# A minibinder for the sulfur carrier subunit of molybdopterin synthase

Let's begin with the surface our binder covers on its target, the sulfur carrier subunit of bacterial molybdopterin synthase. It is a hydrophobic patch spread over strands and loops, with positive charges along one edge and the C-terminal tail along another.

Here is the target: MRIHIKYLVNIRELTGKKQEYVDFPNSSTLKDFADWLQEQYALVLPSRSIMTLLNGKNWNCYPEKIATKVQDGDEIVLFPPISGG

And here is the starting binder, 94 residues long: QRRREKIKRAFKKLVAQAESNPAVPPSFLRQFRKLHERFEGGEMDLEEVRIIFRFLAQQFKEYAEEHPEEREKLAALIANAAILDAQLHNLVQQ

In silico complex, binder last:
Amino acid sequence: MRIHIKYLVNIRELTGKKQEYVDFPNSSTLKDFADWLQEQYALVLPSRSIMTLLNGKNWNCYPEKIATKVQDGDEIVLFPPISGG
Amino acid sequence: QRRREKIKRAFKKLVAQAESNPAVPPSFLRQFRKLHERFEGGEMDLEEVRIIFRFLAQQFKEYAEEHPEEREKLAALIANAAILDAQLHNLVQQ
């Protein structure tokens, strides 16, 4: 299955790209995505410094949390938290 | 460009509107203010601003839906956020 990943703001600088498409085995989860991300870019998820959206929703809004299954055509967006002062 | 300046003014107006509305939680105000700062500073491209703004605006809309006692006080701000989201979408399409 293929997922679309977008890297925003400083995450784009850490990965060296704005976006990419990555093939994952069927039945892969957000944990499998996190393991892949750590191997590719040394970025650790979950992190207080990285917001992770799956199809526009924060990952922690899903009942399964990190064990949430990803599906073909899913979009994952990574960006820093926009914090108040 | 003229569209970019129009959006800058609309964003500034939205933040000022949120600042004057006591029903707006401080955490939302800080996030919108910070995003506006980064947009004005030129550190983010327009697609990044649009994606993050849309996420924040959706979170704020959900807050209002969960707090019906504040809904009327927040309605104009939510409507104006939706207008700004559409304007950002249209600008990215150029």
């Amino acid at each position: 299955m293929r997922i679309h990943i977008k890297y925003l703001v400083n995450i784009r600088e850490l990965t060296g790209k704005k976006q990419e498409y990555v093939d994952f085995p069927n039945s892969s989860t957000l944990k499998d995505f996190a393991d892949w991300l750590q191997e590719q870019y040394a970025l650790v998820l979950p992190s207080r410094s990285i917001m992770t959206l799956l199809n526009g929703k924060n990952w922690n809004c899903y009942p399964e949390k990190i064990a949430t299954k990803v599906q073909d055509g899913d979009e994952i967006v990574l960006f820093p938290p926009i914090s108040g002062g | 460009q003229r569209r970019r300046e129009k959006i800058k003014r609309a964003f500034k107006k939205l933040v000022a509107q949120a600042e004057s509305n006591p029903a707006v939680p401080p955490s939302f105000l800080r996030q919108f203010r910070k995003l506006h700062e980064r947009f004005e500073g030129g550190e983010m491209d327009l697609e990044e601003v649009r994606i993050i703004f849309r996420f924040l605006a959706q979170q704020f809309k959900e807050y209002a839906e969960e707090h019906p006692e504040e809904r009327e006080k927040l309605a104009a701000l939510i409507a104006n956020a939706a207008i700004l989201d559409a304007q950002l979408h249209n600008l990215v399409q150029q």

Every structure and outcome you will see is a model's prediction, and experiments might tell a different story.

The binder's third helix lies across the patch. Its Ile51 meets the target's Leu8, its Ile52 reaches Leu8, Phe79 and Ile82, and its Phe55 rests against Met51, Leu53 and Phe79. At the edge, the binder's Asp45, Glu47 and Glu48 form salt bridges with the target's Lys18, Lys6 and Arg12, respectively. From helix 2, the binder's Lys34 leans on the tail at Ile82.

Each mutant swaps binder residues in the incumbent, our best design so far, and is judged against it.

## E43D + E47K + I51V + I52F

Checked in silico, E43D + E47K + I51V + I52F looks like a wash. The pose changes, however. Lys47 gives up the bridge to the target's Lys6, Val51 leaves Leu8, and loop residue 43 loses its faint contact with Arg12. The bulkier Phe52 lands on the target's Glu13 and Leu14. A tie in another pose says little about what the original site tolerates, and we keep the starting design.

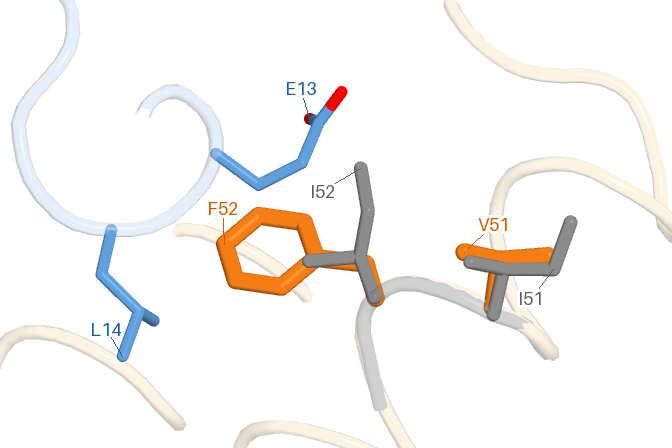
I52F and I51V near the target's Glu13 and Leu14, with the old binder laid onto the new pose; old side chains are gray, new ones orange and target residues blue. Throughout, dashed lines are the polar contacts of just the one model drawn; the description keeps to bonds found in a majority of the models.

## R30A + E47A

Carrying R30A + E47A, the modelled complex appears less stable than the incumbent. On helix 2, Ala30 settles against the target's Gly84, which arginine only grazed. But Ala47 has no charge to offer the target's Lys6. That lost salt bridge is a plausible cost, though we cannot separate the swaps.

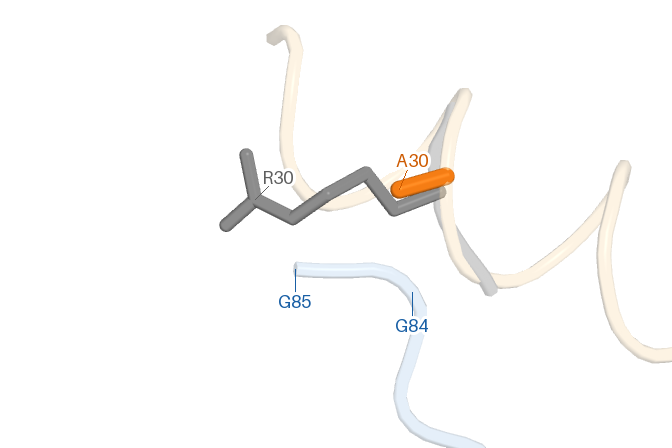
R30A beside the target's Gly84 and Gly85.

## D45E + E48D

D45E + E48D is a predicted gain for binding. One acid grows by a carbon and the other shrinks by one. In the loop, Glu45 still pairs with the target's Lys18. On helix 3, Asp48 keeps the contact with Leu8, the hydrogen bond to the Val9 backbone and the bridge to Arg12, although it and the binder's Met44 stop nestling against Val9. Perhaps the new lengths place the charges more comfortably. This becomes our incumbent.

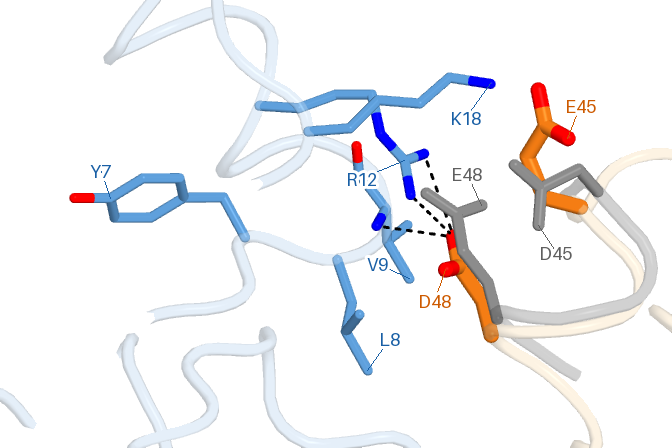
E48D and D45E with the target's Tyr7, Leu8, Val9, Arg12 and Lys18.

## R33K + E45R

With R33K + E45R, predicted affinity stays about where it was. Position 33 makes no lasting contact either way. Arg45 trades the salt bridge for a positive charge near the target's Arg12 and Lys18, while lying against Arg12. That contact may offset the repulsion, or the bridge may be worth little. The incumbent stays.

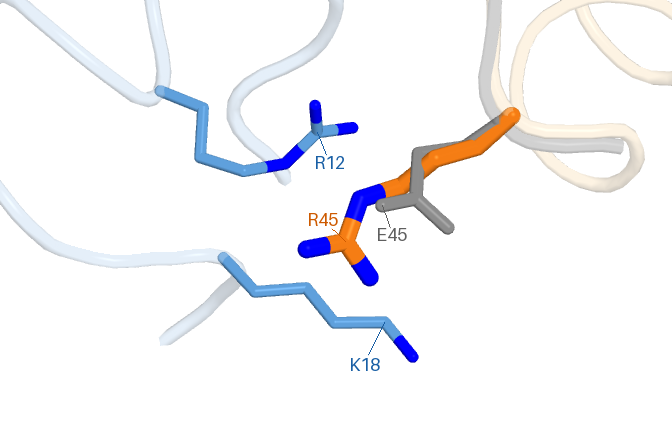
E45R near the target's Arg12 and Lys18.

## Q31N + D48Q + F55S + E62V

With Q31N + D48Q + F55S + E62V, predicted binding weakens sharply. The model cannot place this mutant reliably, so we reason from what was removed. Gln48 lacks the charge that paired with the target's Arg12, and Ser55 lacks the ring that covered Met51, Leu53 and Phe79. Those are likelier causes than positions 31 and 62, which had little or no contact.

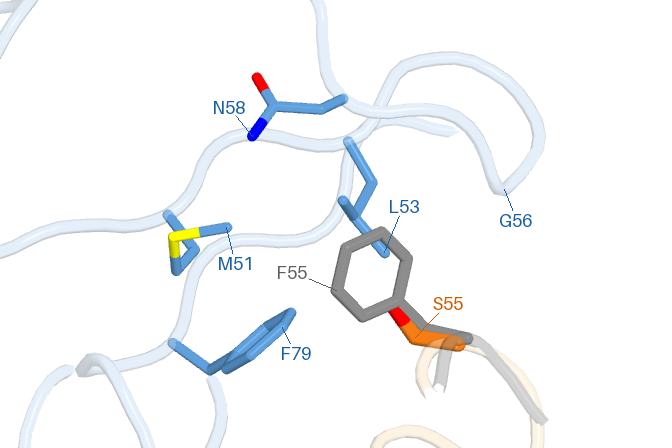
F55S, with the mutant laid onto the earlier pose, beside the target's Met51, Leu53, Gly56, Asn58 and Phe79.

## E45V + D48L

E45V + D48L yields a binder predicted to grip far less firmly than the incumbent. With both acids turned hydrophobic, the pose shifts. Val45 loses the target's Lys18, and Leu48 merely brushes Glu13. A leucine side chain can neither accept a backbone hydrogen bond nor pair with arginine, so the binder has probably lost an anchor.

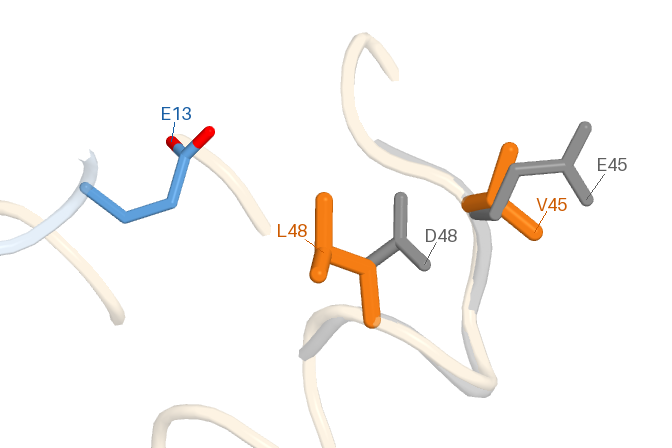
D48L and E45V, with the old binder laid onto the new pose, near the target's Glu13.

## Q31V + L35F

In silico, Q31V + L35F looks like a downgrade. Both helix 2 positions go from skimming the target's Ile82 to pressing against it, and the binder's Met44 regains Val9. These contacts don't explain the loss, but notice that added hydrophobic contact need not help.

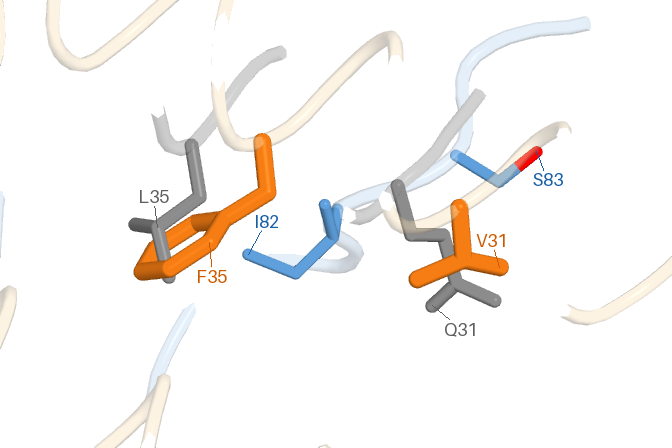
Q31V and L35F beside the target's Ile82 and Ser83.

## Q31S + L35A

Carrying Q31S + L35A, the complex is predicted to be less stable than the incumbent. Ser31 grazes the target's Ile82 and Ser83, while Ala35 falls out of reach. The binder's Arg38 picks up Pro80 and a hydrogen bond to the Pro81 backbone, but its Glu47 loses Lys6. Smaller side chains here may let the interface shift at that bridge's expense.

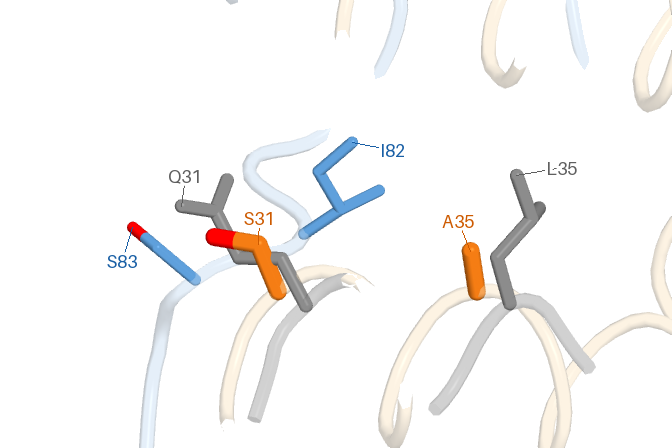
Q31S and L35A beside the target's Ile82 and Ser83.

## K34V + F55L

K34V + F55L is a large predicted loss for binding. Val34 still touches the target's Ile82, as lysine did. Leu55 keeps Leu53 and Phe79 but no longer reaches Met51. I would infer that this broad patch suits an aromatic ring better, although losing the long lysine could matter too.

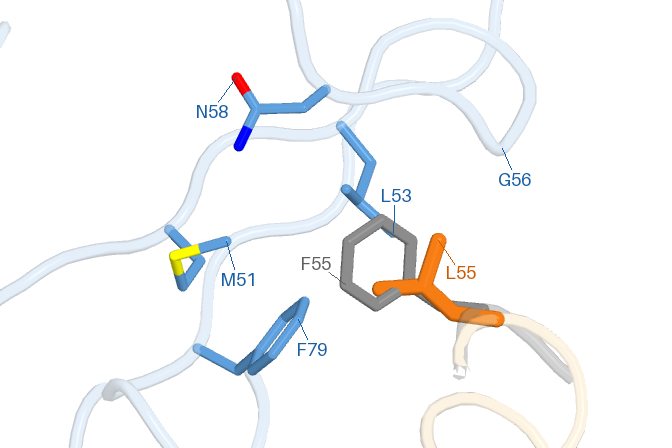
F55L with the target's Met51, Leu53, Gly56, Asn58 and Phe79.

## E45L + E62N

With E45L + E62N, computed affinity is essentially unchanged. Leu45 abandons the bridge to the target's Lys18 and lies along Arg12, whose side chain has a hydrophobic stem. Position 62 stays clear of the target. So the acid at 45 seems dispensable, which points toward position 48 as the trouble in E45V + D48L. We keep the incumbent.

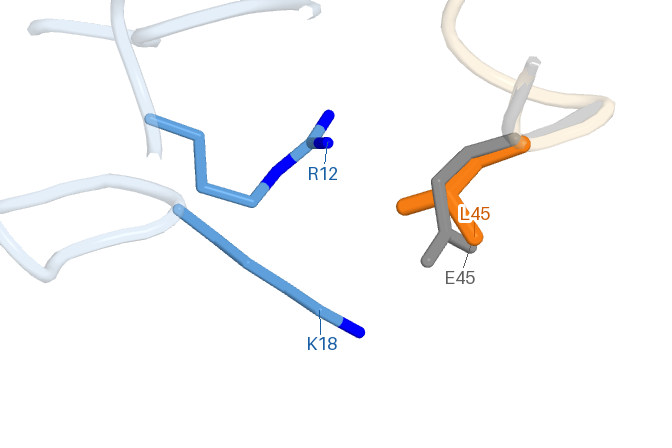
E45L near the target's Arg12 and Lys18.

## Q31F + E47L + I52L + E62K

With Q31F + E47L + I52L + E62K, modelled binding weakens drastically. No trustworthy pose emerges. Leu47 removes the charge facing the target's Lys6, Leu52 moves the branch point of a side chain fitted among Leu8, Phe79 and Ile82, and Phe31 adds bulk by the tail. Any of these might contribute; position 62 had no lasting contact to lose.

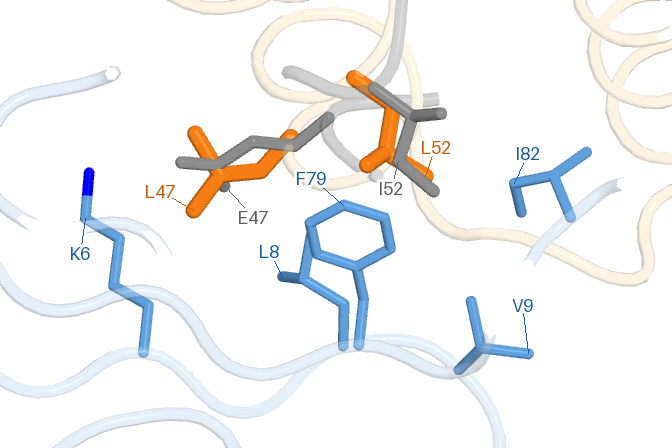
I52L and E47L with the target's Lys6, Leu8, Val9, Phe79 and Ile82.

## K34F + D48W

K34F + D48W yields a binder expected to hold the target much less firmly. Again the model cannot settle on a placement. Phe34 replaces the flexible chain beside the target's Ile82, and Trp48 puts a large, uncharged ring system where a small acid met Val9 and Arg12. Crowding and lost polar bonds are both reasonable suspects.

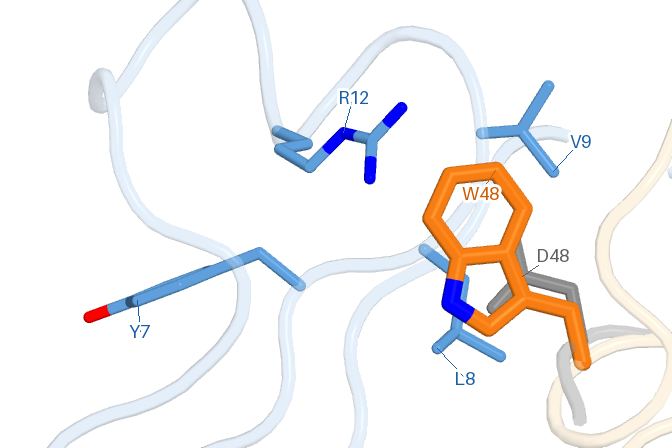
D48W with the target's Tyr7, Leu8, Val9 and Arg12.

## R4I + A82S

Checked computationally, R4I + A82S looks like a wash. These positions, on the binder's first and fourth helices, make no lasting contact with the target before or after. That fits the tie, and neither swap is kept.

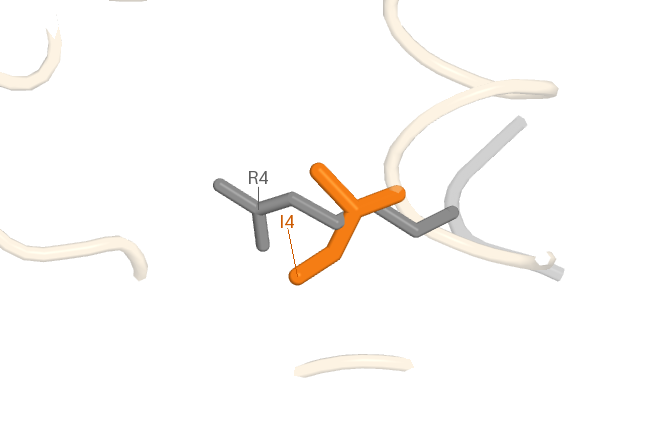
R4I, with no target residue close enough to draw.

## K34E + I51S

Carrying K34E + I51S, the modelled complex appears far less stable than the incumbent. Glu34 still lies against the target's Ile82, despite its reversed charge. The small, polar Ser51 hardly reaches Leu8, and the binder's Ile52 loses Leu8 as well. Uncovering that leucine is a likely cost, though the charge reversal may share the blame.

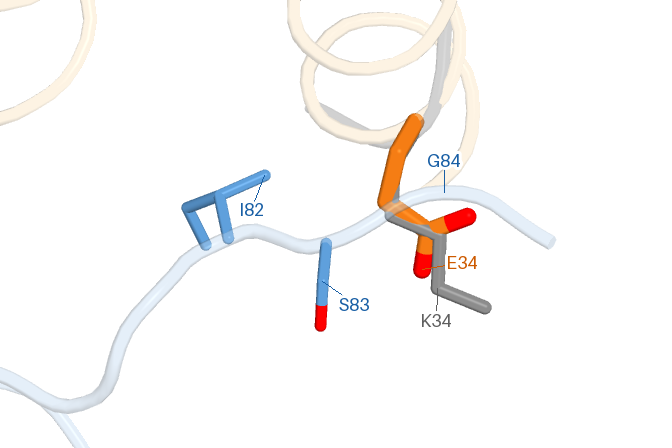
K34E beside the target's Ile82, Ser83 and Gly84.

## Q31L + D48E

Q31L + D48E is a heavy loss for predicted binding. Yet the restored Glu48 keeps the contacts aspartate made, Leu31 rests on the target's Ile82 and Ser83, and the binder's Met44 regains Val9. The contacts don't account for this one. The longer acid, a hydrophobic residue at 31, or both may fit poorly.

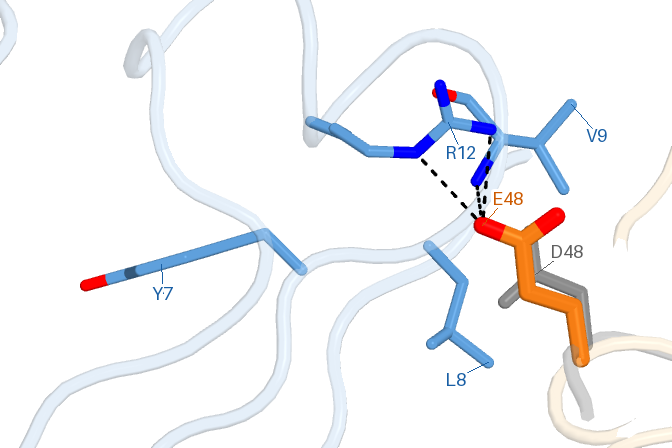
D48E with the target's Tyr7, Leu8, Val9 and Arg12.

## Q1N + R2H + R38M + F55Y

With Q1N + R2H + R38M + F55Y, predicted affinity rises. The N-terminal swaps make no lasting contact. On helix 2, Met38 lies snugly against the target's Ile82, which arginine only brushed, a natural pairing of hydrophobic side chains. Tyr55 keeps the ring over Met51, Leu53 and Phe79 and adds a hydroxyl. Either could help, but neither is tested alone. All four swaps enter the new incumbent.

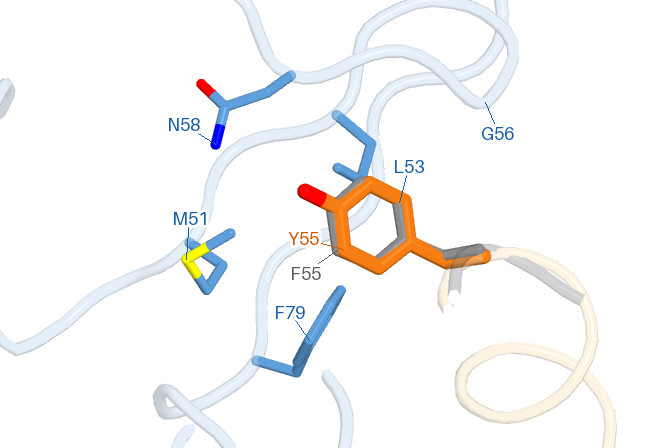
F55Y with the target's Met51, Leu53, Gly56, Asn58 and Phe79.

## A18M + A86G

With A18M + A86G, computed binding holds steady. The binder's first helix gains bulk and its fourth gains flexibility, but neither position engages the target before or after. We leave the incumbent as it is.

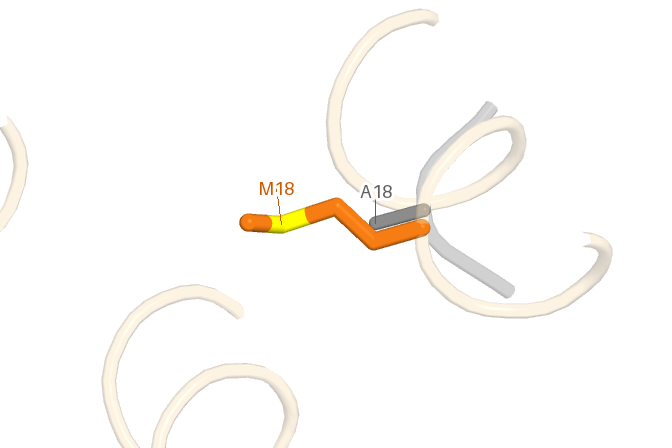
A18M, with no target residue close enough to draw.

## R30E + L35I + E45Q + I51V

R30E + L35I + E45Q + I51V yields a binder predicted to grip less firmly than the incumbent. Glu30 loosens the contact Arg30 now makes with the target's Gly84. Glu45, by now bridging both Arg12 and Lys18, gives way to a glutamine that only hydrogen-bonds to Lys18. Ile35 still skims Ile82, the smaller Val51 still meets Leu8, and the binder's Met44 regains Val9. Since position 45 has tolerated losing its charge, several small costs may be adding up.

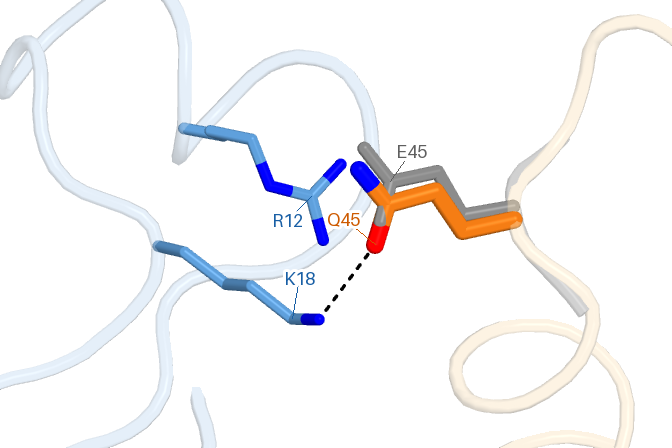
E45Q near the target's Arg12 and Lys18.

## F11I + Q17E

Checked in silico, F11I + Q17E looks like an upgrade. Both positions sit on helix 1, with no lasting target contact. Elsewhere, the binder's Met44 and Asp48 close against the target's Val9, and its Glu45 against Arg12. The swaps may act indirectly, by adjusting how the helices sit together. We keep both.

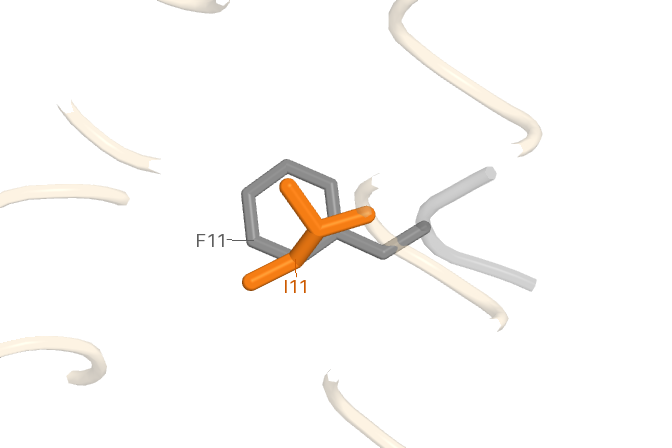
F11I, with no target residue close enough to draw.

## What the target wants

The best design overall carries D45E + E48D, Q1N + R2H + R38M + F55Y and F11I + Q17E. It is predicted to bind far better than the start, and its interface is modelled with confidence.

Here is its sequence: NHRREKIKRAIKKLVAEAESNPAVPPSFLRQFRKLHEMFEGGEMELEDVRIIFRYLAQQFKEYAEEHPEEREKLAALIANAAILDAQLHNLVQQ

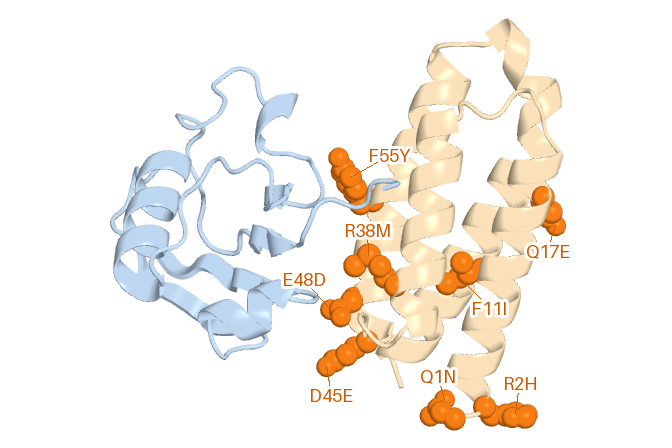
The final complex, with the target pale blue, the binder pale orange and side chains that differ from the start as orange spheres.

Because the swaps always come in groups, take these lessons as inferences. On helix 3, the predictions favor isoleucines at 51 and 52 over the target's Leu8 and its neighbors, and an aromatic ring at 55 spanning Met51, Leu53 and Phe79. They favor a short acid at 48, where aspartate engages both the Val9 backbone and Arg12, and probably an acid at 47 facing Lys6. Position 45 is more forgiving, although glutamate there reaches both Arg12 and Lys18.

Along the target's tail, they favor the binder's Lys34 and Met38 against Ile82, with Leu35 nearby and Gln31, which ends up hydrogen-bonded to the Ile82 backbone. Every mutant that replaces Gln31 or Lys34 is predicted to bind more weakly.

What the predictions discourage is an uncharged or bulky residue at 48, a small polar one at 51, losing the ring at 55, and adding hydrophobic bulk at 31 simply to touch more of the target.